Student: The target is an antibiotic biosynthesis monooxygenase from an unclassified Mycobacterium: MPVTVMLELRLKPDAVQAARELMHRTLQDTREFDGNLRTEVLVDDDDEAHWLIYELWDTVEHDEAYRAFRAGEGKVTELPPLLAAPPVKTRYTASDI

The starting minibinder is: STLSDKQLRKLVKQLEELAKKSDKNKKPMLRIIKKVKRLLKRLERTKNKKDRKRIKKEIEKYMDELMMIVAFEEGGYI

Predicted complex (target, then binder):
Amino acid sequence: MPVTVMLELRLKPDAVQAARELMHRTLQDTREFDGNLRTEVLVDDDDEAHWLIYELWDTVEHDEAYRAFRAGEGKVTELPPLLAAPPVKTRYTASDI
Amino acid sequence: STLSDKQLRKLVKQLEELAKKSDKNKKPMLRIIKKVKRLLKRLERTKNKKDRKRIKKEIEKYMDELMMIVAFEEGGYI
Repeated sequence: MPVTVMLELRLKPDAVQAARELMHRTLQDTREFDGNLRTEVLVDDDDEAHWLIYELWDTVEHDEAYRAFRAGEGKVTELPPLLAAPPVKTRYTASDI
Repeated sequence: STLSDKQLRKLVKQLEELAKKSDKNKKPMLRIIKKVKRLLKRLERTKNKKDRKRIKKEIEKYMDELMMIVAFEEGGYI
């Protein structure tokens, strides 16, 4: 069953361009990762430093395999210094409502 | 690359709350947070511009270390 992951990033005001360049490279790999069905960056219309990264994964197991990769071999160590707040990750399952 | 005073204080509070909830990283994070709080107090009492700049850089180094721990604690956020 597909799952949706929303990752909220709050960037330092002077780090937005660096974050754009970093995430452009990083998310290309994310989109090619086994089970990634869709990945989009949503930028707050009122705050260019406030992003939501929307990810759709084929299964929970695919999401968990990707997270394990990013916790280890695939760590994006350039990202944490660009953040003004801890990232927030939430996982959802689509409802039939 | 530099947070405002308001953003910094908010971030320190958020990191402390996360540290208290962490099974794996509670002690190492609280240790670093204690160092940051000491440096913030020292900064308040420091008037020499060069010394203030040095203290701010040390704070920033510890904040980056804390952000590194938090960002990778629960299986990599990105």

Tutor: All structures and binding effects here are model predictions, with no assay behind them.

Student: What does L15F+M68K do to the binder?

Tutor: It is predicted to weaken binding. Binder Phe15 leans more on target Pro86 than leucine did, but Lys68 keeps only target Pro80, where methionine also covered Thr77. Binder Leu3 and Leu11 leave target Ala84 too. The starting design remains the baseline.

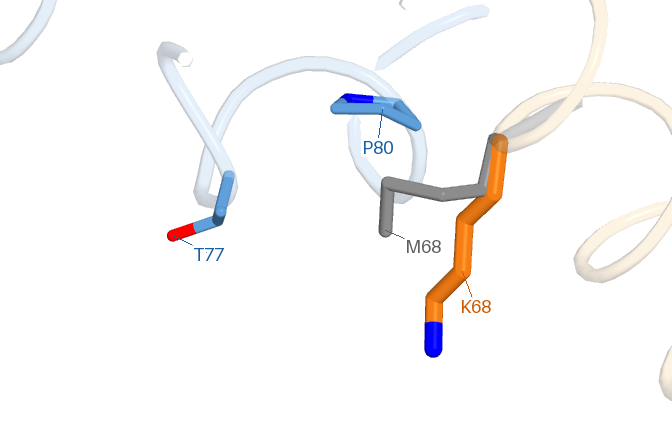
Binder mutation M68K beside target Thr77 and Pro80, with the old side chain gray, the new one orange and target residues blue. Throughout, dashed lines are the polar contacts of just the one model drawn; some don't hold up in repeat predictions, and the text doesn't count them.

Student: What about T2S+K53E+Y77F?

Tutor: This variant outperforms in silico and becomes the baseline. In the binder's tail loop, Phe77 keeps tyrosine's contacts with target Leu7, Pro87 and Lys89, adding Leu9, Leu79, Val88 and a backbone hydrogen bond to Arg67. Shedding the hydroxyl may suit this greasy patch, though the mutation is not isolated. Binder Ser2 loses a backbone hydrogen bond to target Asp14, and position 53 makes no lasting contact either way.

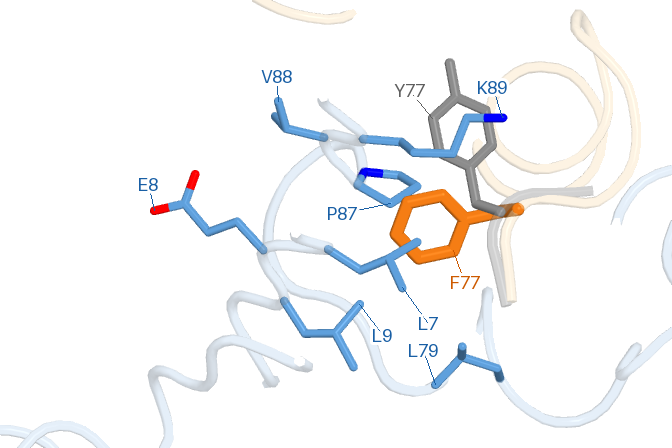
Y77F among target Leu7, Leu9, Leu79 and Pro87.

Student: And G76Q+F77Y?

Tutor: Predicted affinity is lower. Binder Gln76 touches target Lys89 but gives up glycine's backbone hydrogen bond with Arg67. Tyr77 bonds to the backbone of target Val76, yet loses Leu9, Val88, Lys89 and its own bond to Arg67. The tail may need glycine's flexibility, a nonpolar ring, or both.

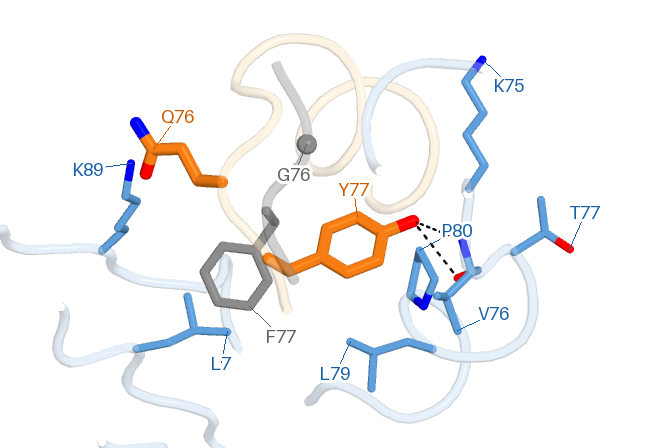
G76Q and F77Y near target Leu7, Val76, Leu79 and Lys89.

Student: How does L11I+M67K+I78N fare?

Tutor: It is predicted to diminish binding sharply, with no reliable bound arrangement. In the baseline, binder Leu11 covers target Ala84 to Pro86, Met67 covers Pro80, Leu83 and Ala85, and Ile78 meets Leu7, Met23 and Leu79. Placing a charge and an amide against such nonpolar surfaces is probably costly.

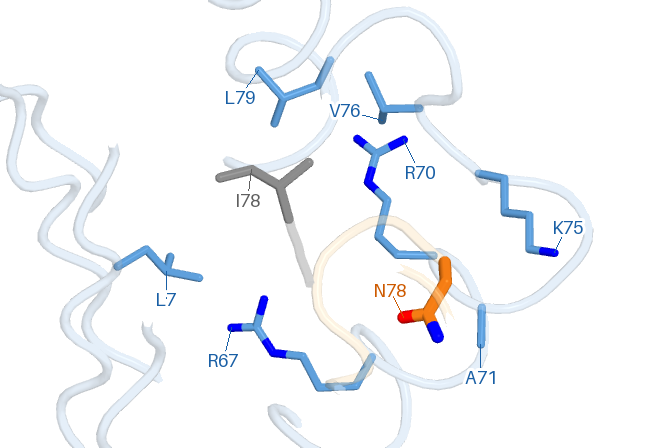
I78N overlaid on the baseline's pose, near target Leu7, Val76 and Leu79.

Student: Suppose we take M67Y+I78M.

Tutor: That underperforms in silico. Binder Tyr67 trades target Pro80 for Pro86 and Ala84, hydrogen-bonding to the latter's backbone. Met78 leaves target Leu7 but reaches Ile53 and Val76, with backbone bonds to Tyr66 and Arg70. Meanwhile binder Leu11 loses target Ala84 and Pro86, so the larger ring may displace its neighbor.

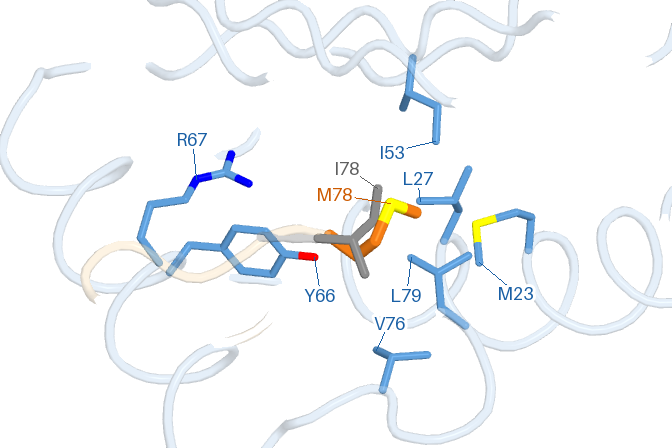
I78M among target Met23, Ile53, Val76 and Leu79.

Student: What happens with D64N+F77L?

Tutor: Predicted affinity is about unchanged, and the baseline stays. On the binder's third helix, Asn64 keeps target Pro81 but loses aspartate's salt bridge to Lys12. Leu77 makes fewer contacts than phenylalanine while retaining target Leu7, Leu79 and Pro87. This suggests that neither the bridge nor an aromatic ring is essential.

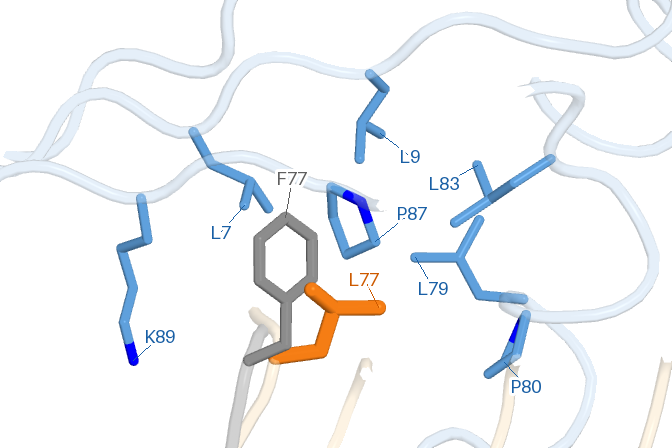
F77L beside target Leu7, Leu79 and Pro87.

Student: And M67V+G75V?

Tutor: The pair is predicted to weaken binding greatly. The shorter binder Val67 gains target Ala84 but no longer reaches Pro80, and binder Leu11 again loses Ala84 and Pro86. Binder Val75 touches target Lys75, whereas glycine only grazed Arg67 and Ala71. Its branched side chain might restrict the tail's turn.

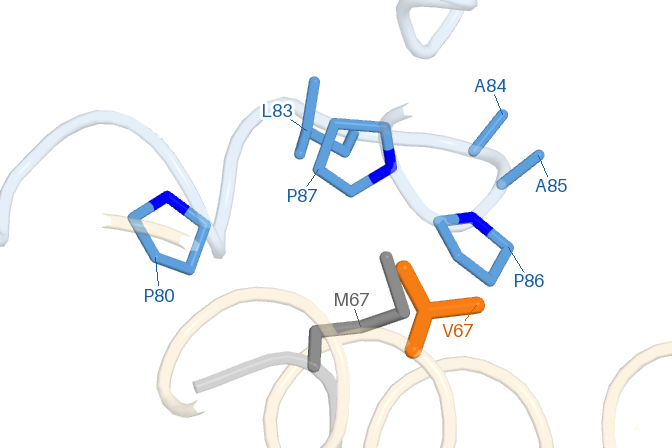
M67V near target Pro80, Leu83, Ala84 and Ala85.

Student: What comes of D64F+F72M?

Tutor: Predicted affinity is far lower, and the binder finds no convincing placement. Binder Asp64 had sat by target Lys12 and Pro81, and Phe72 against Lys75, Thr77 and Pro80. Since asparagine seemed tolerable at 64, the ring's bulk is a likelier problem than the lost charge, though Met72 may contribute.

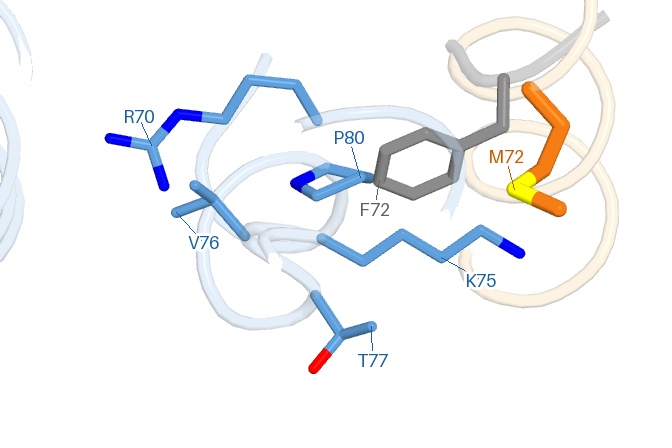
F72M overlaid on the baseline's pose, beside target Lys75, Thr77 and Pro80.

Student: How about Q14L+F72W?

Tutor: It underperforms badly in silico. Leu14, on the binder's first helix, meets target Pro86 just as glutamine did. Trp72 keeps target Lys75 and Thr77 but loses Pro80. These small contact changes do not explain so large a drop.

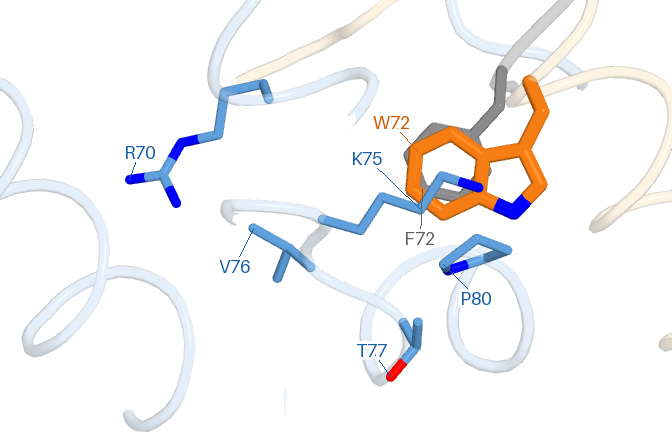
F72W beside target Lys75, Thr77 and Pro80.

Student: And L3F+I78E?

Tutor: This is predicted to diminish binding substantially. Binder Phe3 retains leucine's partners, target Lys12 and Ala84. Glu78 leaves target Leu7 and adds Thr26, Arg70, Val76 and a backbone bond to Tyr66. However, it brings a carboxylate against target Met23 and Leu79 without forming a salt bridge, which probably outweighs the extra contacts.

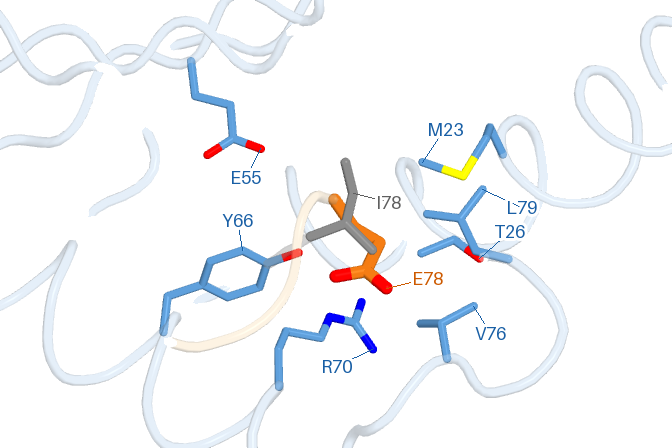
I78E among target Met23, Thr26, Arg70 and Leu79.

Student: What does D64T+A71M do?

Tutor: It is predicted to boost binding, and both mutations join the baseline. Binder Ala71 touched only target Pro80, while methionine also reaches Leu79, Leu83 and Pro87, plausibly filling spare hydrophobic space. Thr64 keeps target Pro81 and drops the Lys12 bridge. The added packing is the likelier cause, though the two effects cannot be separated.

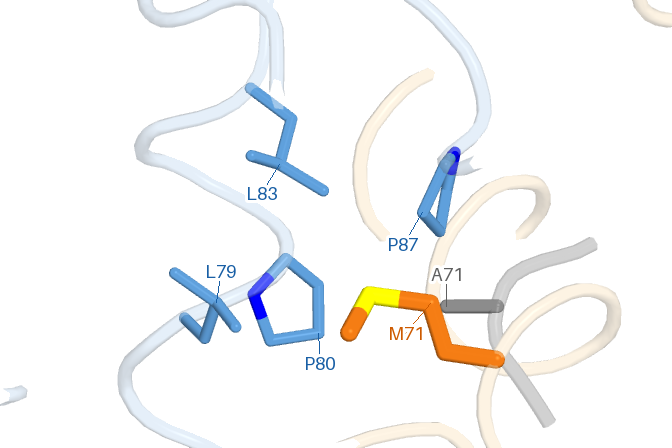
A71M among target Leu79, Pro80, Leu83 and Pro87.

Student: From there, what about L15F+M68E+I78L?

Tutor: It performs about equally in silico, so the baseline stands. Binder Phe15 stays on target Pro86, and Glu68 keeps Pro80 but loses Thr77. Leu78 retains target Leu7 and Met23, exchanging Leu9, Ile53 and Leu79 for Val76. Position 68 can apparently accept a charge, at least in this combination.

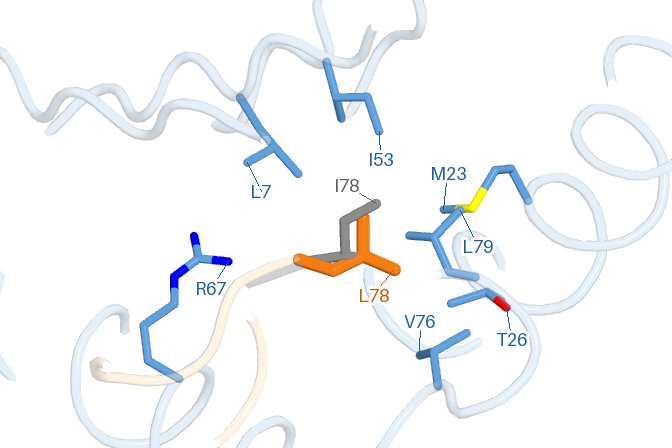
I78L near target Leu7, Met23, Val76 and Leu79.

Student: And Q14H+E60G+M68W?

Tutor: Predicted affinity is much lower. Binder His14 still meets target Pro86, but Gly60 removes a salt bridge to Lys12, and Trp68 lacks methionine's contact with Thr77. Binder Leu11 and Leu15 also slip off target Pro86. Glycine may loosen the third helix, besides removing the charge that faced Lys12.

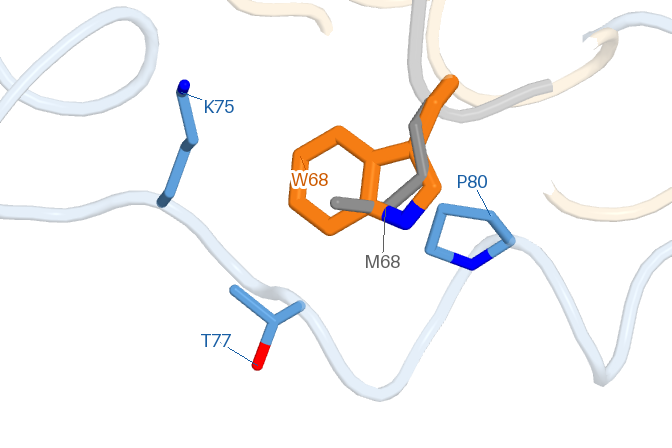
M68W beside target Lys75, Thr77 and Pro80.

Student: How does L11M+M71K compare?

Tutor: It is predicted to weaken binding severely, leaving no trustworthy pose. Binder Leu11 had covered target Ala84 to Pro86, and Met71 lay among Leu79, Pro80, Leu83 and Pro87. Lysine has similar reach, but its charged tip probably suits that hydrophobic site poorly. Met11 may share the blame.

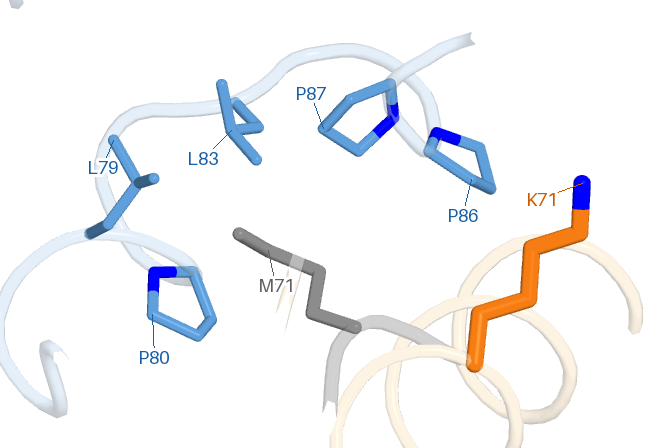
M71K near target Leu79, Pro80, Leu83 and Pro87.

Student: What about V36A+F72D?

Tutor: This is predicted to strengthen binding and becomes the baseline. Binder Asp72 replaces the ring's packing on target Lys75, Val76, Thr77 and Pro80 with a salt bridge to Lys75. Charge pairing may suit this spot better than bulk. Binder Ser2 also changes how it hydrogen-bonds to target Asp14. Position 36, on the second helix, has no stable target contact, but an indirect effect remains possible.

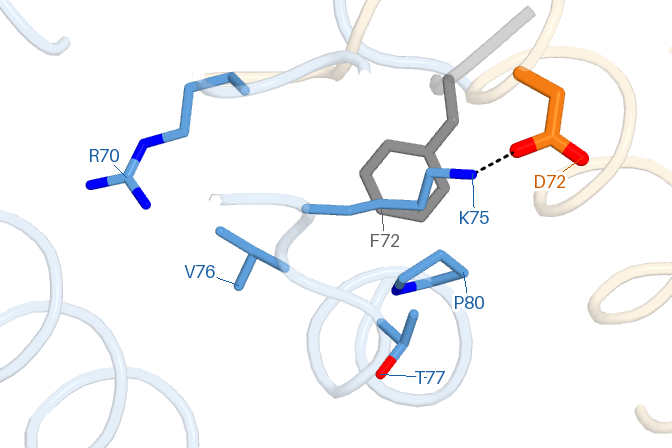
F72D beside target Lys75, Val76, Thr77 and Pro80.

Student: And K13G+I78L?

Tutor: Predicted affinity holds about level, and neither mutation is kept. Binder position 13 has no persistent partner before or after. Leu78 retains target Met23 and Leu79 and adds Thr26, Arg70 and Val76, but loses a backbone bond to Arg67. Leucine again looks like a fair substitute for isoleucine.

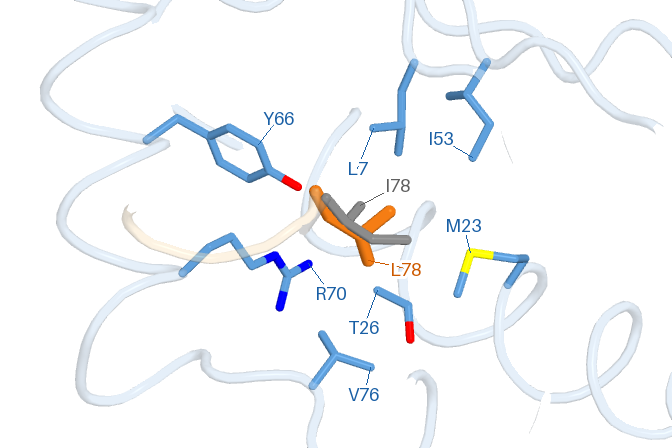
I78L near target Met23, Thr26, Arg70 and Val76.

Student: What does L15M+F77Q give?

Tutor: It underperforms in silico. Binder Met15 keeps target Pro86. Phe77 lies against target Leu79, Pro80, Leu83 and Pro87 in this baseline, and glutamine holds only Pro87. A polar amide probably cannot replace that hydrophobic cover as leucine seemed to.

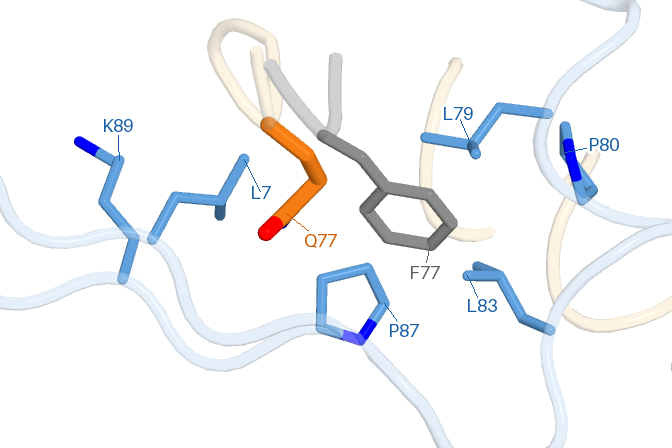
F77Q near target Leu79, Pro80, Leu83 and Pro87.

Student: How about L3F+E60Y+M67F?

Tutor: The combination is predicted to diminish binding. Binder Phe3 adds target Ala84, and Phe67 adds Pro80 and Pro86. Tyr60 swaps the salt bridge with target Lys12 for packing there and hydrogen bonds to the Pro81 and Leu83 backbones. However, binder Ser2 loses target Asp14 and Leu11 loses Ala84. Those losses and the missing bridge may outweigh the gains.

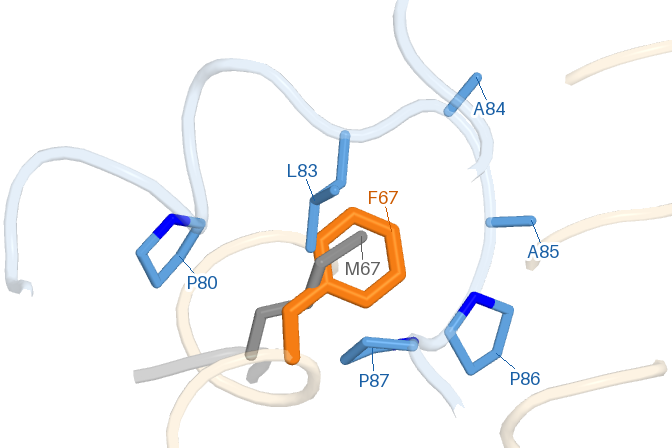
M67F among target Pro80, Leu83, Ala85 and Pro86.

Student: And T64L+M67W+I78V?

Tutor: Predicted affinity is far lower, with no dependable bound position. Binder Thr64 had rested on target Pro80 and Pro81, Met67 on Leu83 and Ala85, and Ile78 on Met23 and Leu79. The larger helix residues may crowd the target's surface while valine underfills the tail's site.

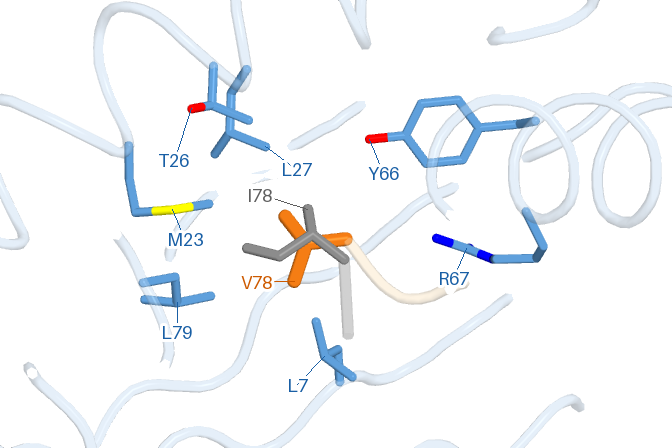
I78V overlaid on the baseline's pose, near target Met23, Arg67 and Leu79.

Student: Which design is best overall?

Tutor: The one combining T2S+K53E+Y77F, D64T+A71M and V36A+F72D. It far outperforms the start in silico, with a confidently predicted interface: SSLSDKQLRKLVKQLEELAKKSDKNKKPMLRIIKKAKRLLKRLERTKNKKDRERIKKEIEKYMTELMMIVMDEEGGFI

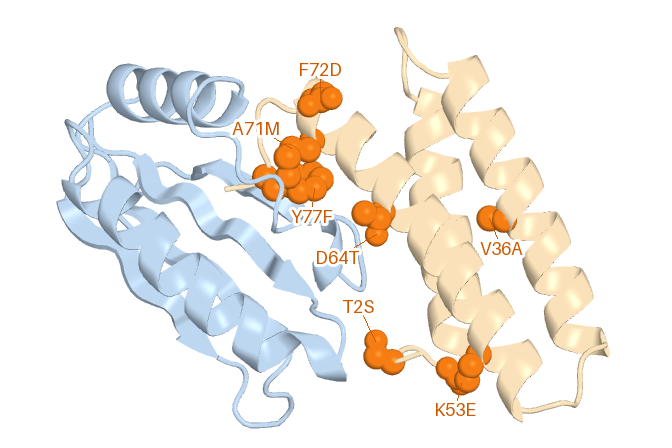
The final complex, with the target pale blue, the binder pale orange and side chains that differ from the start as orange spheres.

Student: What does this target want from a binder?

Tutor: The predictions favor hydrophobic cover of the target's Leu79 to Pro87 stretch, with polar partners around it. Since mutations came in groups, each preference is an inference.

On the binder's first helix, Leu11 covers target Ala84 and Ala85, while Gln14, Leu15 and Leu18 surround Pro86. On the third, flexible methionines are favored at 67 and 71, with a modest side chain such as threonine at 64. Met68 covers target Thr77 and Pro80 but seems more replaceable. The binder's tail does best with phenylalanine at 77 and isoleucine at 78, the latter against target Met23 and Leu79, and leucine appears tolerable at either. Binder Glu60 pairs with target Lys12, Asp72 with Lys75, and Ser2 with Asp14.

The predictions argue against lysine at binder positions 67 and 71, polar side chains at 77 and 78, bulky ones at 64, rings at 67, tryptophan at 68 or 72, and replacing the glycines at 75 and 76.